# Reading an antibody interface on a RimI-like enzyme

The binder covered a largely helical surface of the ribosomal protein S18 acetylase RimI-like enzyme from Amaricoccus, where hydrophobic side chains lay among arginines and acidic loops.

Target sequence: MQNGNSAVVRPARREEAADLARLGDMAGHGLPSYFWRHTAEPGQNPMEIGIARAIRDDADFSWRNAAVAEVDGRVAAAVVSYAIGDEPEPLDELGPIMRTLQSLENRALGSHYVNVLAVYPEFRRRGLGRALLEEAERRAGPRRLSLIVEDTNTAARRLYDAFGFRVAAEVPMVKEDWKSDANAWILMERPVSRDFQTAPGGTTL

Starting antibody Fv: VH: EVQLVESGGGLVKPGGSLKLSCAASGFTENILSMSWVRQSPEKRLEWVAEVRILLEKAYYPDTLTGRFTISRDNAKNTLYLEMTSLRSEDTAMYYCASEDDSGIYWGQGTLVTVSA VL: DIVMTQSPSSLAVSVGEKVTMSCRSSQSLRYVLSKRRYLAWFQQKPGQSPKMLIYWAKTRASGVPDRFTGSGSGTDFTLTISSVQAEDLAVYYCKQSLKFPTFGGGTKLEIK

Folding the sequences together gives this model.
């Protein structure tokens, strides 16, 4: 009998929080772990900070807001996405790096924001990134999609362009002592399909 | 209903040891962490130790390093705190606490008195 | 360690009065990668263990009456009781959980 080896896109499980933290750090090119190191206590591995956040039901970066692509019983990739509300977050509490990122998020109010999209290296080039973007689109419902990407991440930008994302804004990157070759953060948005008609007046479900 | 019941407190001389227990029952959700928090006679609250269940790791404040050990018996759903080299400033009510997605639950406490 | 400072240390009010108490942290309790402020308020009635009232600075725990309100941002947080009841006699503690937990010194509320 042949064993199927196709990817399965499904909701993340709480027990997969370590994969979400690793893939989130990968998607952010080490910016999450840069901040985890500043939060970690003596004797605490910085990754434990990210895992502790992903475990909870009640945060934006959470297993509850995640889907994974599973291959051969392994987490191969993940997406974390959630709605951004209608009110901008204050910038004055934030340090320089996060102030620039939050200023871009504040330009995407009302969107469904893709916070993490990453694929483990051994599973790349199998369409998993696109499959997870399709899942994020399903979760977005009537909301447009949004994301922030580094200017130098050409592979991700090609995927986003092919998926219908367009550049909406760009800000110079502030790095402090975080090491990155990028120069700018780019906000990209994908409008709601023009042929999707919101049903006039809903029916009771 | 979540219930946490501490035991093992008592009077001990300086330099002595005690092992506290916390029997946990009534959970309907996965436990995220279990911890010990103590309250001094002056009513100050201080976190003493924590086990994060999914990480399977224990954490302590620097001030208690090497003297206190937290452990958990998963089969009995029991949390322990082993205290050694006790000092008078360790006199406190010791509370067991647990956290799941619905909240933080505290036991009734067990009193430890360290006195000559 | 994140130092938590509560004020006043005690106060006495009559039933029906509004009460406000303060908690200040030595650094922002907003996790840098999220919008949450990791500040909780606990109530400890005489002879009882602490009970959570508020988490994430503003979210009321299940079963907590709506007269209890948490507010604040960054480093400055407030617990308000809009109309104090006799059963609100307690010590109130704030706690941060951004890092390894630390507690404020408490505010004792007495009812006249």
């Amino acid at each position: 009998m042949q064993n199927g080896n196709s990817a399965v896109v499904r909701p993340a499980r709480r027990e997969e929080a370590a994969d979400l933290a690793r893939l989130g750090d990968m998607a952010g090119h080490g910016l999450p772990s840069y901040f985890w190191r500043h939060t970690a206590e003596p004797g605490q591995n910085p990754m434990e900070i990210g895992i502790a956040r992903a475990i909870r039901d009640d945060a934006d970066f959470s297993w509850r807001n995640a889907a994974v692509a599973e291959v051969d019983g392994r987490v191969a990739a993940a997406v974390v996405s959630y709605a951004i509300g209608d009110e901008p977050e204050p910038l004055d509490e934030l340090g320089p790096i996060m102030r620039t990122l939050q200023s871009l998020e504040n330009r995407a109010l009302g969107s469904h924001y893709v916070n993490v999209l990453a694929v483990y290296p051994e599973f790349r080039r199998r369409g998993l990134g696109r499959a997870l973007l399709e899942e994020a689109e399903r979760r977005a419902g009537p909301r447009r999609l949004s994301l922030i990407v580094e200017d130098t991440n050409t592979a991700a930008r090609r995927l986003y362009d092919a998926f219908g994302f367009r550049v909406a804004a760009e800000v110079p990157m502030v790095k402090e002592d975080w090491k990155s070759d990028a120069n700018a953060w780019i906000l990209m948005e994908r409008p709601v399909s023009r042929d999707f008609q919101t049903a006039p007046g809903g029916t009771t479900l | 209903e979540v219930q946490l019941v501490e035991s093992g407190g008592g009077l001990v001389k300086p330099g002595g040891s005690l092992k506290l227990s916390c029997a946990a029952s009534g959970f309907t959700e996965n436990i995220l962490s279990m911890s010990w928090v103590r309250q001094s006679p002056e009513k100050r609250l201080e976190w003493v130790a924590e086990v994060r269940i999914l990480l399977e790791k224990a954490y302590y404040p620097d001030t208690l390093t090497g003297r206190f050990t937290i452990s958990r018996d998963n089969a009995k759903n029991t949390l322990y705190l082993e205290m050694t080299s006790l000092r008078s400033e360790d006199t406190a009510m010791y509370y067991c606490a647990s956290e799941d997605d619905s909240g933080i639950y505290w036991g009734q406490g067990t009193l430890v008195t360290v006195s000559a | 360690d994140i130092v938590m400072t509560q004020s006043p240390s005690s106060l006495a009010v009559s039933v029906g009065e509004k009460v406000t108490m303060s908690c200040r942290s030595s650094q922002s309790l907003r996790y840098v990668l999220s919008k949450r402020r990791y500040l909780a308020w606990f109530q400890q009635k005489p002879g009882q263990s602490p009970k959570m009232l508020i988490y994430w600075a503003k979210t009321r725990a299940s079963g907590v009456p709506d007269r209890f309100t948490g507010s604040g941002s960054g480093t400055d947080f407030t617990l308000t009781i809009s109309s104090v009841q006799a059963e609100d006699l307690a010590v109130y503690y704030c706690k941060q959980s951004l890092k390894f937990p630390t507690f404020g010194g408490g505010t004792k509320l007495e009812i006249k």

All structures and outcomes here were computed, and none was tested experimentally. Numbering runs sequentially along each chain. Antibody residues are labelled heavy-chain or light-chain, and their contact partners belong to the target.

## 1. Light-chain Y38D

In the starting design, the first lead, light-chain Tyr38 of CDR-L1 packed against target Arg53. Predicted affinity increased with aspartate, and this variant became the current lead. The carboxylate formed a salt bridge with Arg53, probably suiting that positive charge better than the ring had.

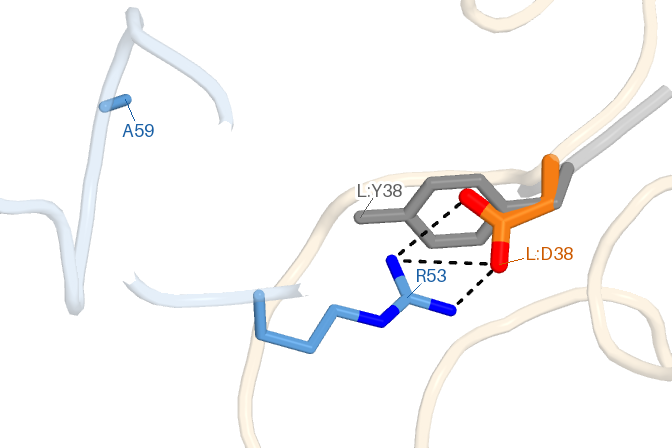
Light-chain Y38D, with the old side chain gray, the new one orange, and target Arg53 and Ala59 blue. In every panel, a dashed line is a polar contact in that particular model; a bond that most other predictions lack is treated as absent in the text.

## 2. Heavy-chain R52H and light-chain V32P

Heavy-chain Arg52 grazed target Gln44, Glu48 and Ala52, while light-chain Val32 packed on Phe35 and Met98. Predicted affinity rose, and both changes were kept. The histidine only brushed Ala52 and Ile55, and the proline retained Phe35. These contacts did not explain the gain, though proline may have stiffened CDR-L1.

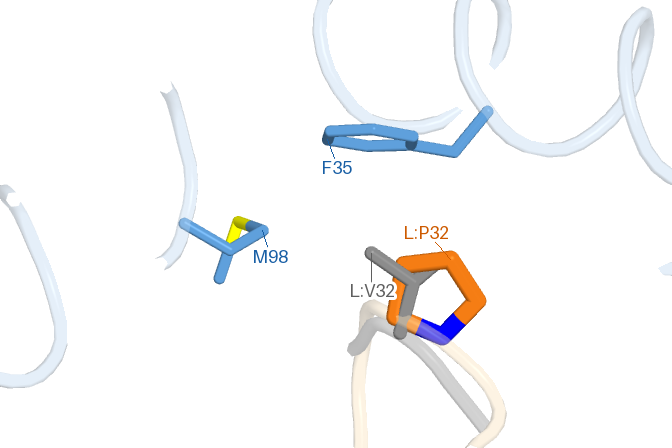
Light-chain V32P beside target Phe35 and Met98.

## 3. Light-chain L33E and S34K

Light-chain Leu33 rested on target Pro32, Phe35 and Met98, and light-chain Ser34 skimmed Asp57 and Asp60. Predicted affinity fell sharply. The glutamate paired with Arg53 and the lysine with Asp57, but packing on Pro32 and Met98 vanished, as did the bridge from light-chain Asp38. The new ion pairs apparently could not repay these losses.

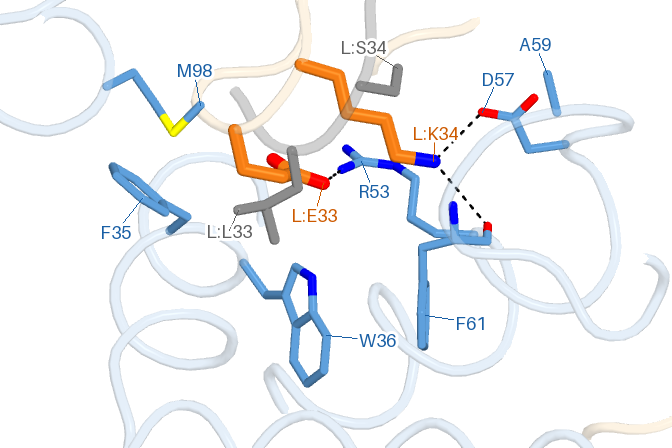
Light-chain L33E and S34K among target Phe35, Arg53, Asp57 and Met98.

## 4. Heavy-chain E99T

Heavy-chain Glu99, in CDR-H3, made only glancing contact with target Arg56. With threonine, predicted affinity decreased. The new residue found no stable partner, and bridges to Arg64 and Asp60 disappeared elsewhere, suggesting that the glutamate had helped position its surroundings.

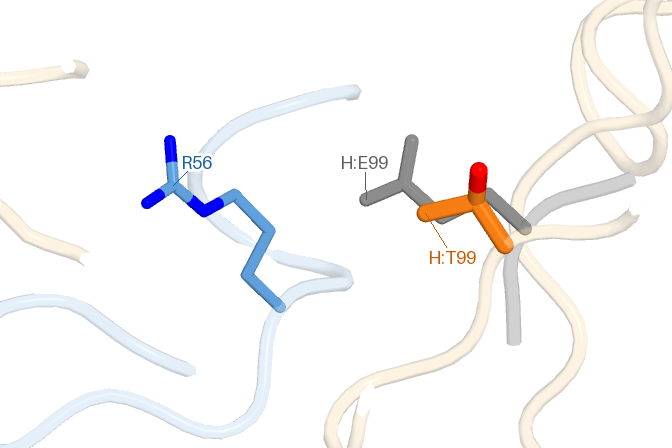
Heavy-chain E99T near target Arg56.

## 5. Light-chain Y31T and R37E

Light-chain Tyr31 hydrogen-bonded to target Trp36 and packed on Ile49 and Arg53, while light-chain Arg37 bridged to Glu93. A large decrease in predicted affinity followed. Threonine kept only Arg53, and the glutamate placed negative charge beside Glu93. Lost tyrosine contacts and repulsion could both have contributed.

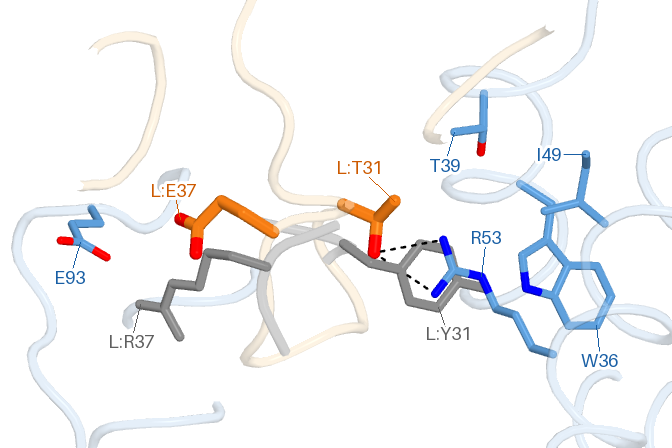
Light-chain Y31T and R37E with target Trp36, Ile49, Arg53 and Glu93.

## 6. Heavy-chain D101N and light-chain S34I

Heavy-chain Asp101 formed a salt bridge with target Arg64, and light-chain Ser34 lay at the edge of Asp57 and Asp60. Predicted affinity fell steeply, and the complex could not be modelled reliably. Neutralizing the aspartate or placing a hydrophobic group near acids might have been responsible.

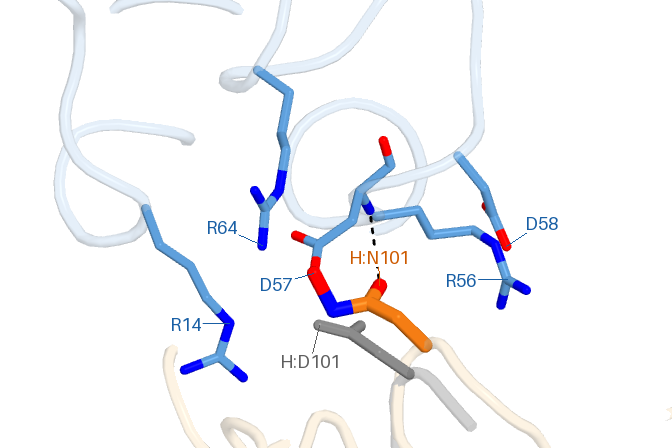
Heavy-chain D101N near target Arg14, Asp57 and Arg64.

## 7. Light-chain F100W

Light-chain Phe100, in CDR-L3, packed on target Glu41 and Gln44 and made a backbone hydrogen bond to Glu41. This single change greatly decreased predicted affinity. Tryptophan preserved the hydrogen bond but lost the packing, so the larger ring probably fitted poorly.

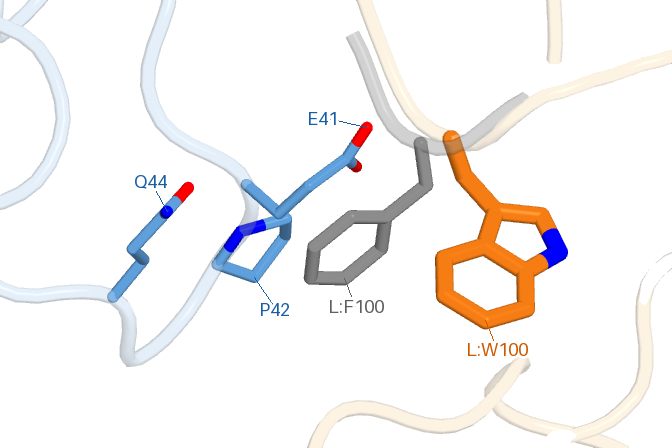
Light-chain F100W against target Glu41, Pro42 and Gln44.

## 8. Heavy-chain D101S and light-chain P32L

This step replaced heavy-chain Asp101, the partner of target Arg64, and light-chain Pro32, which touched Phe35. Predicted affinity fell a long way. Serine hydrogen-bonded to Asp57 instead, and leucine still reached Phe35, but light-chain Leu33 lost Met98. The missing charge, a shifted CDR-L1, or both may have been costly.

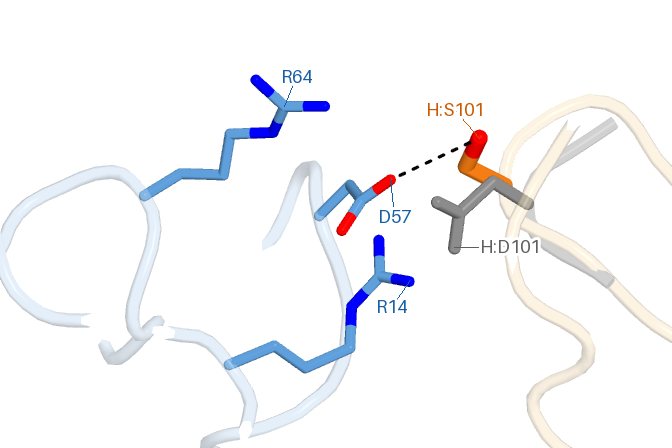
Heavy-chain D101S with target Arg14, Asp57 and Arg64.

## 9. Heavy-chain L32F and L54G

Heavy-chain Leu32 lightly touched target Arg14, Ile55 and Arg56, while heavy-chain Leu54 packed on Arg14, Glu15 and Ile55. Predicted affinity was essentially unchanged, and the current lead stayed. Phenylalanine packed on all three residues its predecessor had brushed, whereas glycine gave up nearly all contact, so the effects perhaps cancelled.

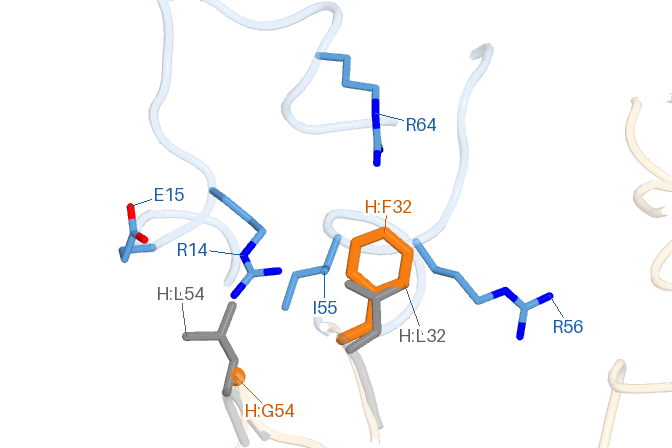
Heavy-chain L32F and L54G around target Arg14, Glu15, Ile55 and Arg56.

## 10. Light-chain W56H

Light-chain Trp56, in CDR-L2, lay against target Asp58. Histidine left predicted affinity about level and was not adopted. The smaller ring scarcely reached Asp58, suggesting that this packing contributed little.

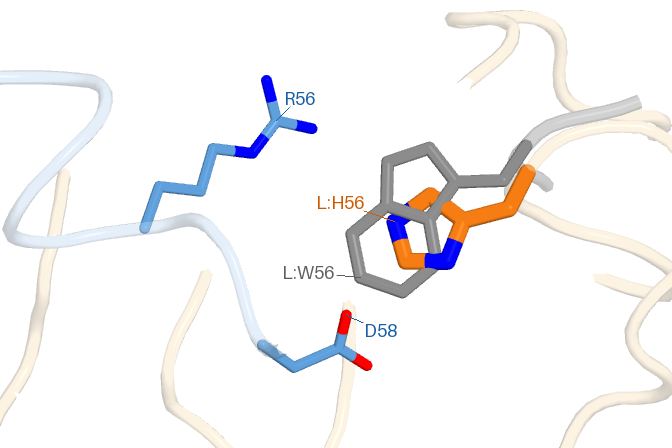
Light-chain W56H near target Arg56 and Asp58.

## 11. Heavy-chain Y59R and light-chain Y31R

Heavy-chain Tyr59 packed on target Gln44 and hydrogen-bonded to Glu48, while light-chain Tyr31 engaged Trp36, Ile49 and Arg53. Predicted affinity decreased drastically, and no trustworthy binding mode emerged. Losing both rings, or adding positive charge near Arg53, may have unsettled the interface.

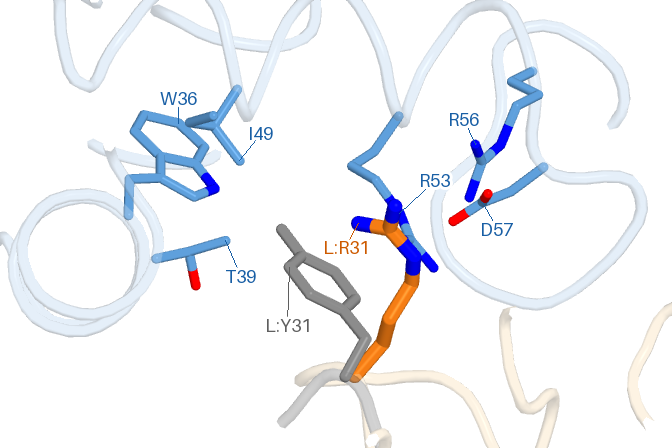
Light-chain Y31R, laid onto the earlier design's pose, with target Trp36, Ile49 and Arg53.

## 12. Light-chain L33F and K58S

Light-chain Leu33 contacted target Pro32, Phe35 and Met98, whereas light-chain Lys58 had no lasting partner. Predicted affinity rose, making this pair part of the current lead. Phenylalanine kept all three contacts, light-chain Pro32 gained Met98, and light-chain Ser28 hydrogen-bonded to the Glu93 backbone. The serine at position 58 stayed clear of the target, so fuller hydrophobic packing was plausible, although neither change was tested alone.

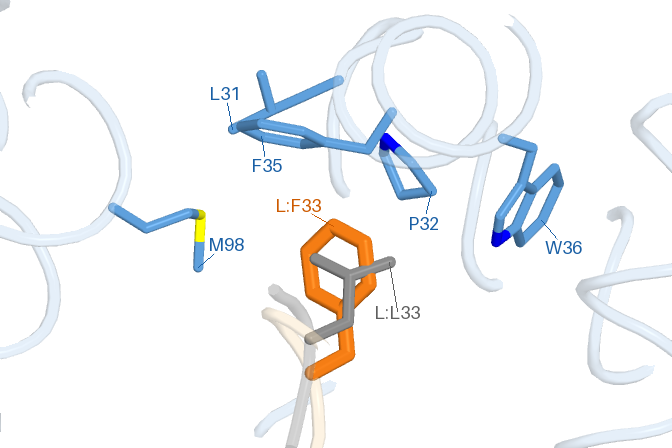
Light-chain L33F against target Pro32, Phe35 and Met98.

## 13. Heavy-chain N30L and light-chain F33V

Heavy-chain Asn30 packed on target Arg14, and light-chain Phe33 covered Pro32, Phe35 and Met98. The result was a steep fall in predicted affinity. Leucine maintained the Arg14 contact, but valine no longer reached Pro32. It may have been too short for this patch, though the heavy-chain change could also have mattered.

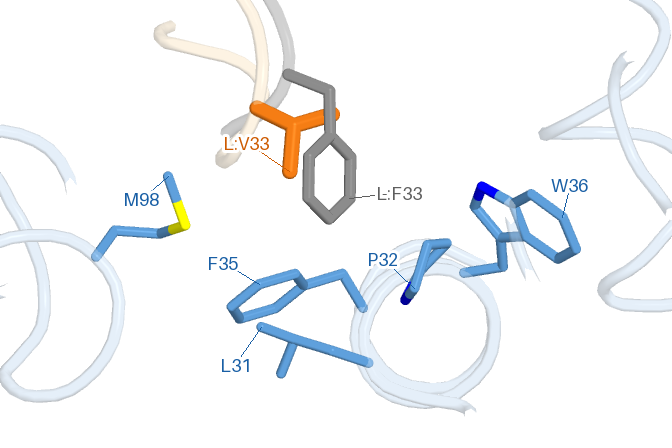
Light-chain F33V beside target Pro32, Phe35 and Met98.

## 14. Light-chain Y31D and R36K

Light-chain Tyr31 bonded to target Trp36 and leaned on Arg53, while light-chain Arg36 bridged to Asp58. Predicted affinity decreased greatly. Aspartate gained a bridge to Arg53 but lost Trp36, and lysine made only a hydrogen bond to the Asp58 backbone. Shape and hydrogen bonding seemed to matter as well as charge.

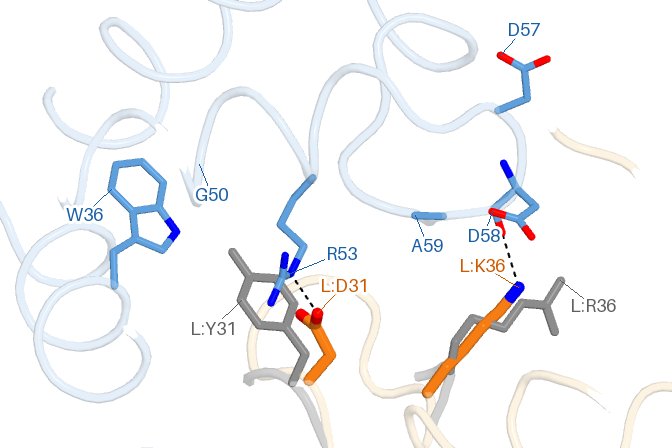
Light-chain Y31D and R36K with target Trp36, Arg53 and Asp58.

## 15. Heavy-chain Y59N and light-chain F100L

Both original rings packed on target Gln44, with heavy-chain Tyr59 also bonding to Glu48 and light-chain Phe100 to Glu41. Predicted affinity fell heavily. Asparagine made no persistent contact, and leucine retained only packing on Glu41. The smaller side chains probably left Gln44 poorly covered.

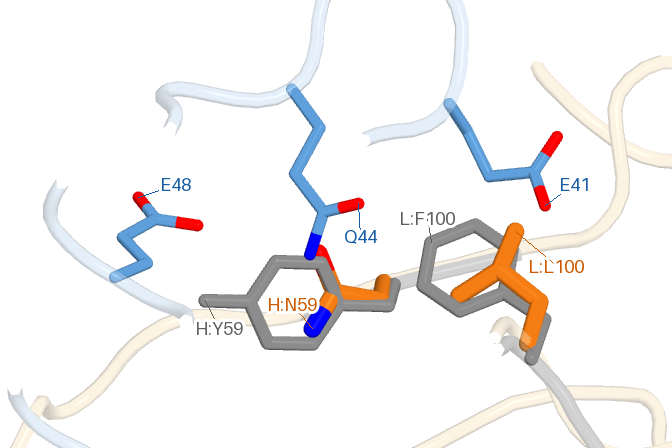
Heavy-chain Y59N and light-chain F100L around target Glu41, Gln44 and Glu48.

## 16. Heavy-chain L55F and light-chain R36A

Heavy-chain Leu55 packed on target Glu48 and Ile51, and light-chain Arg36 paired with Asp58. Predicted affinity decreased. Phenylalanine kept the same partners, whereas alanine merely brushed Arg53. The missing Asp58 bridge was a likely cause, although the paired changes could not be separated.

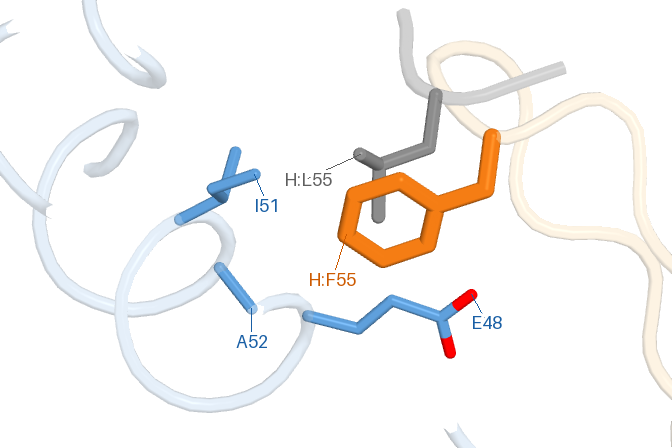
Heavy-chain L55F next to target Glu48, Ile51 and Ala52.

## What this target wanted from a binder

The best design came from step 12 and carried heavy-chain R52H with light-chain V32P, L33F, Y38D and K58S. Its predicted affinity had risen far above that of the start, and its interface was modelled with confidence.

Final sequence: VH: EVQLVESGGGLVKPGGSLKLSCAASGFTENILSMSWVRQSPEKRLEWVAEVHILLEKAYYPDTLTGRFTISRDNAKNTLYLEMTSLRSEDTAMYYCASEDDSGIYWGQGTLVTVSA VL: DIVMTQSPSSLAVSVGEKVTMSCRSSQSLRYPFSKRRDLAWFQQKPGQSPKMLIYWASTRASGVPDRFTGSGSGTDFTLTISSVQAEDLAVYYCKQSLKFPTFGGGTKLEIK

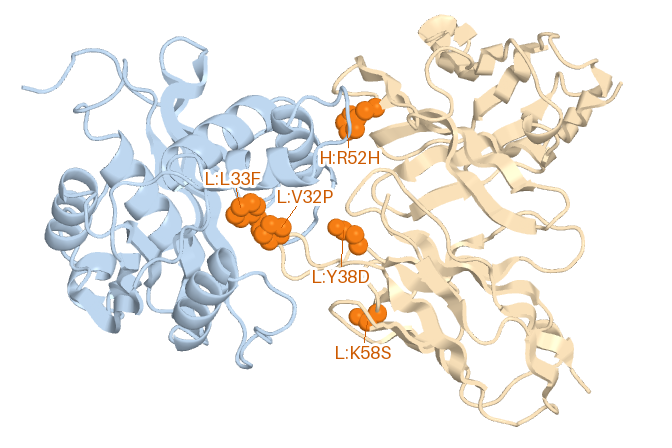
The final complex, with the target pale blue, the binder pale orange and changed side chains as orange spheres.

The predictions favored a CDR-L1 that combined hydrophobic packing with well-placed charges. Light-chain Pro32 and a large hydrophobic residue at 33, phenylalanine in the best design, covered the patch around target Phe35 and Met98. Light-chain Tyr31 supplied a ring and a hydrogen bond to Trp36. Light-chain Asp38 faced Arg53 and Arg56, while light-chain Arg36 and Arg37 met Asp58 and Glu93.

Elsewhere, the predictions favored acids at heavy-chain 99 and 101, near target Arg56 and Arg64, and the rings of heavy-chain Tyr59 and light-chain Phe100 around Gln44. Light-chain 56 tolerated a smaller ring.

The predictions argued against tryptophan at light-chain 100 and threonine at heavy-chain 99, each tested alone. Less directly, because the changes came in pairs, they disfavored a small or charged residue at light-chain 33, an acid facing Glu93, and replacing either heavy-chain Tyr59 or light-chain Tyr31. New salt bridges did not rescue designs that had given up established packing and hydrogen bonds.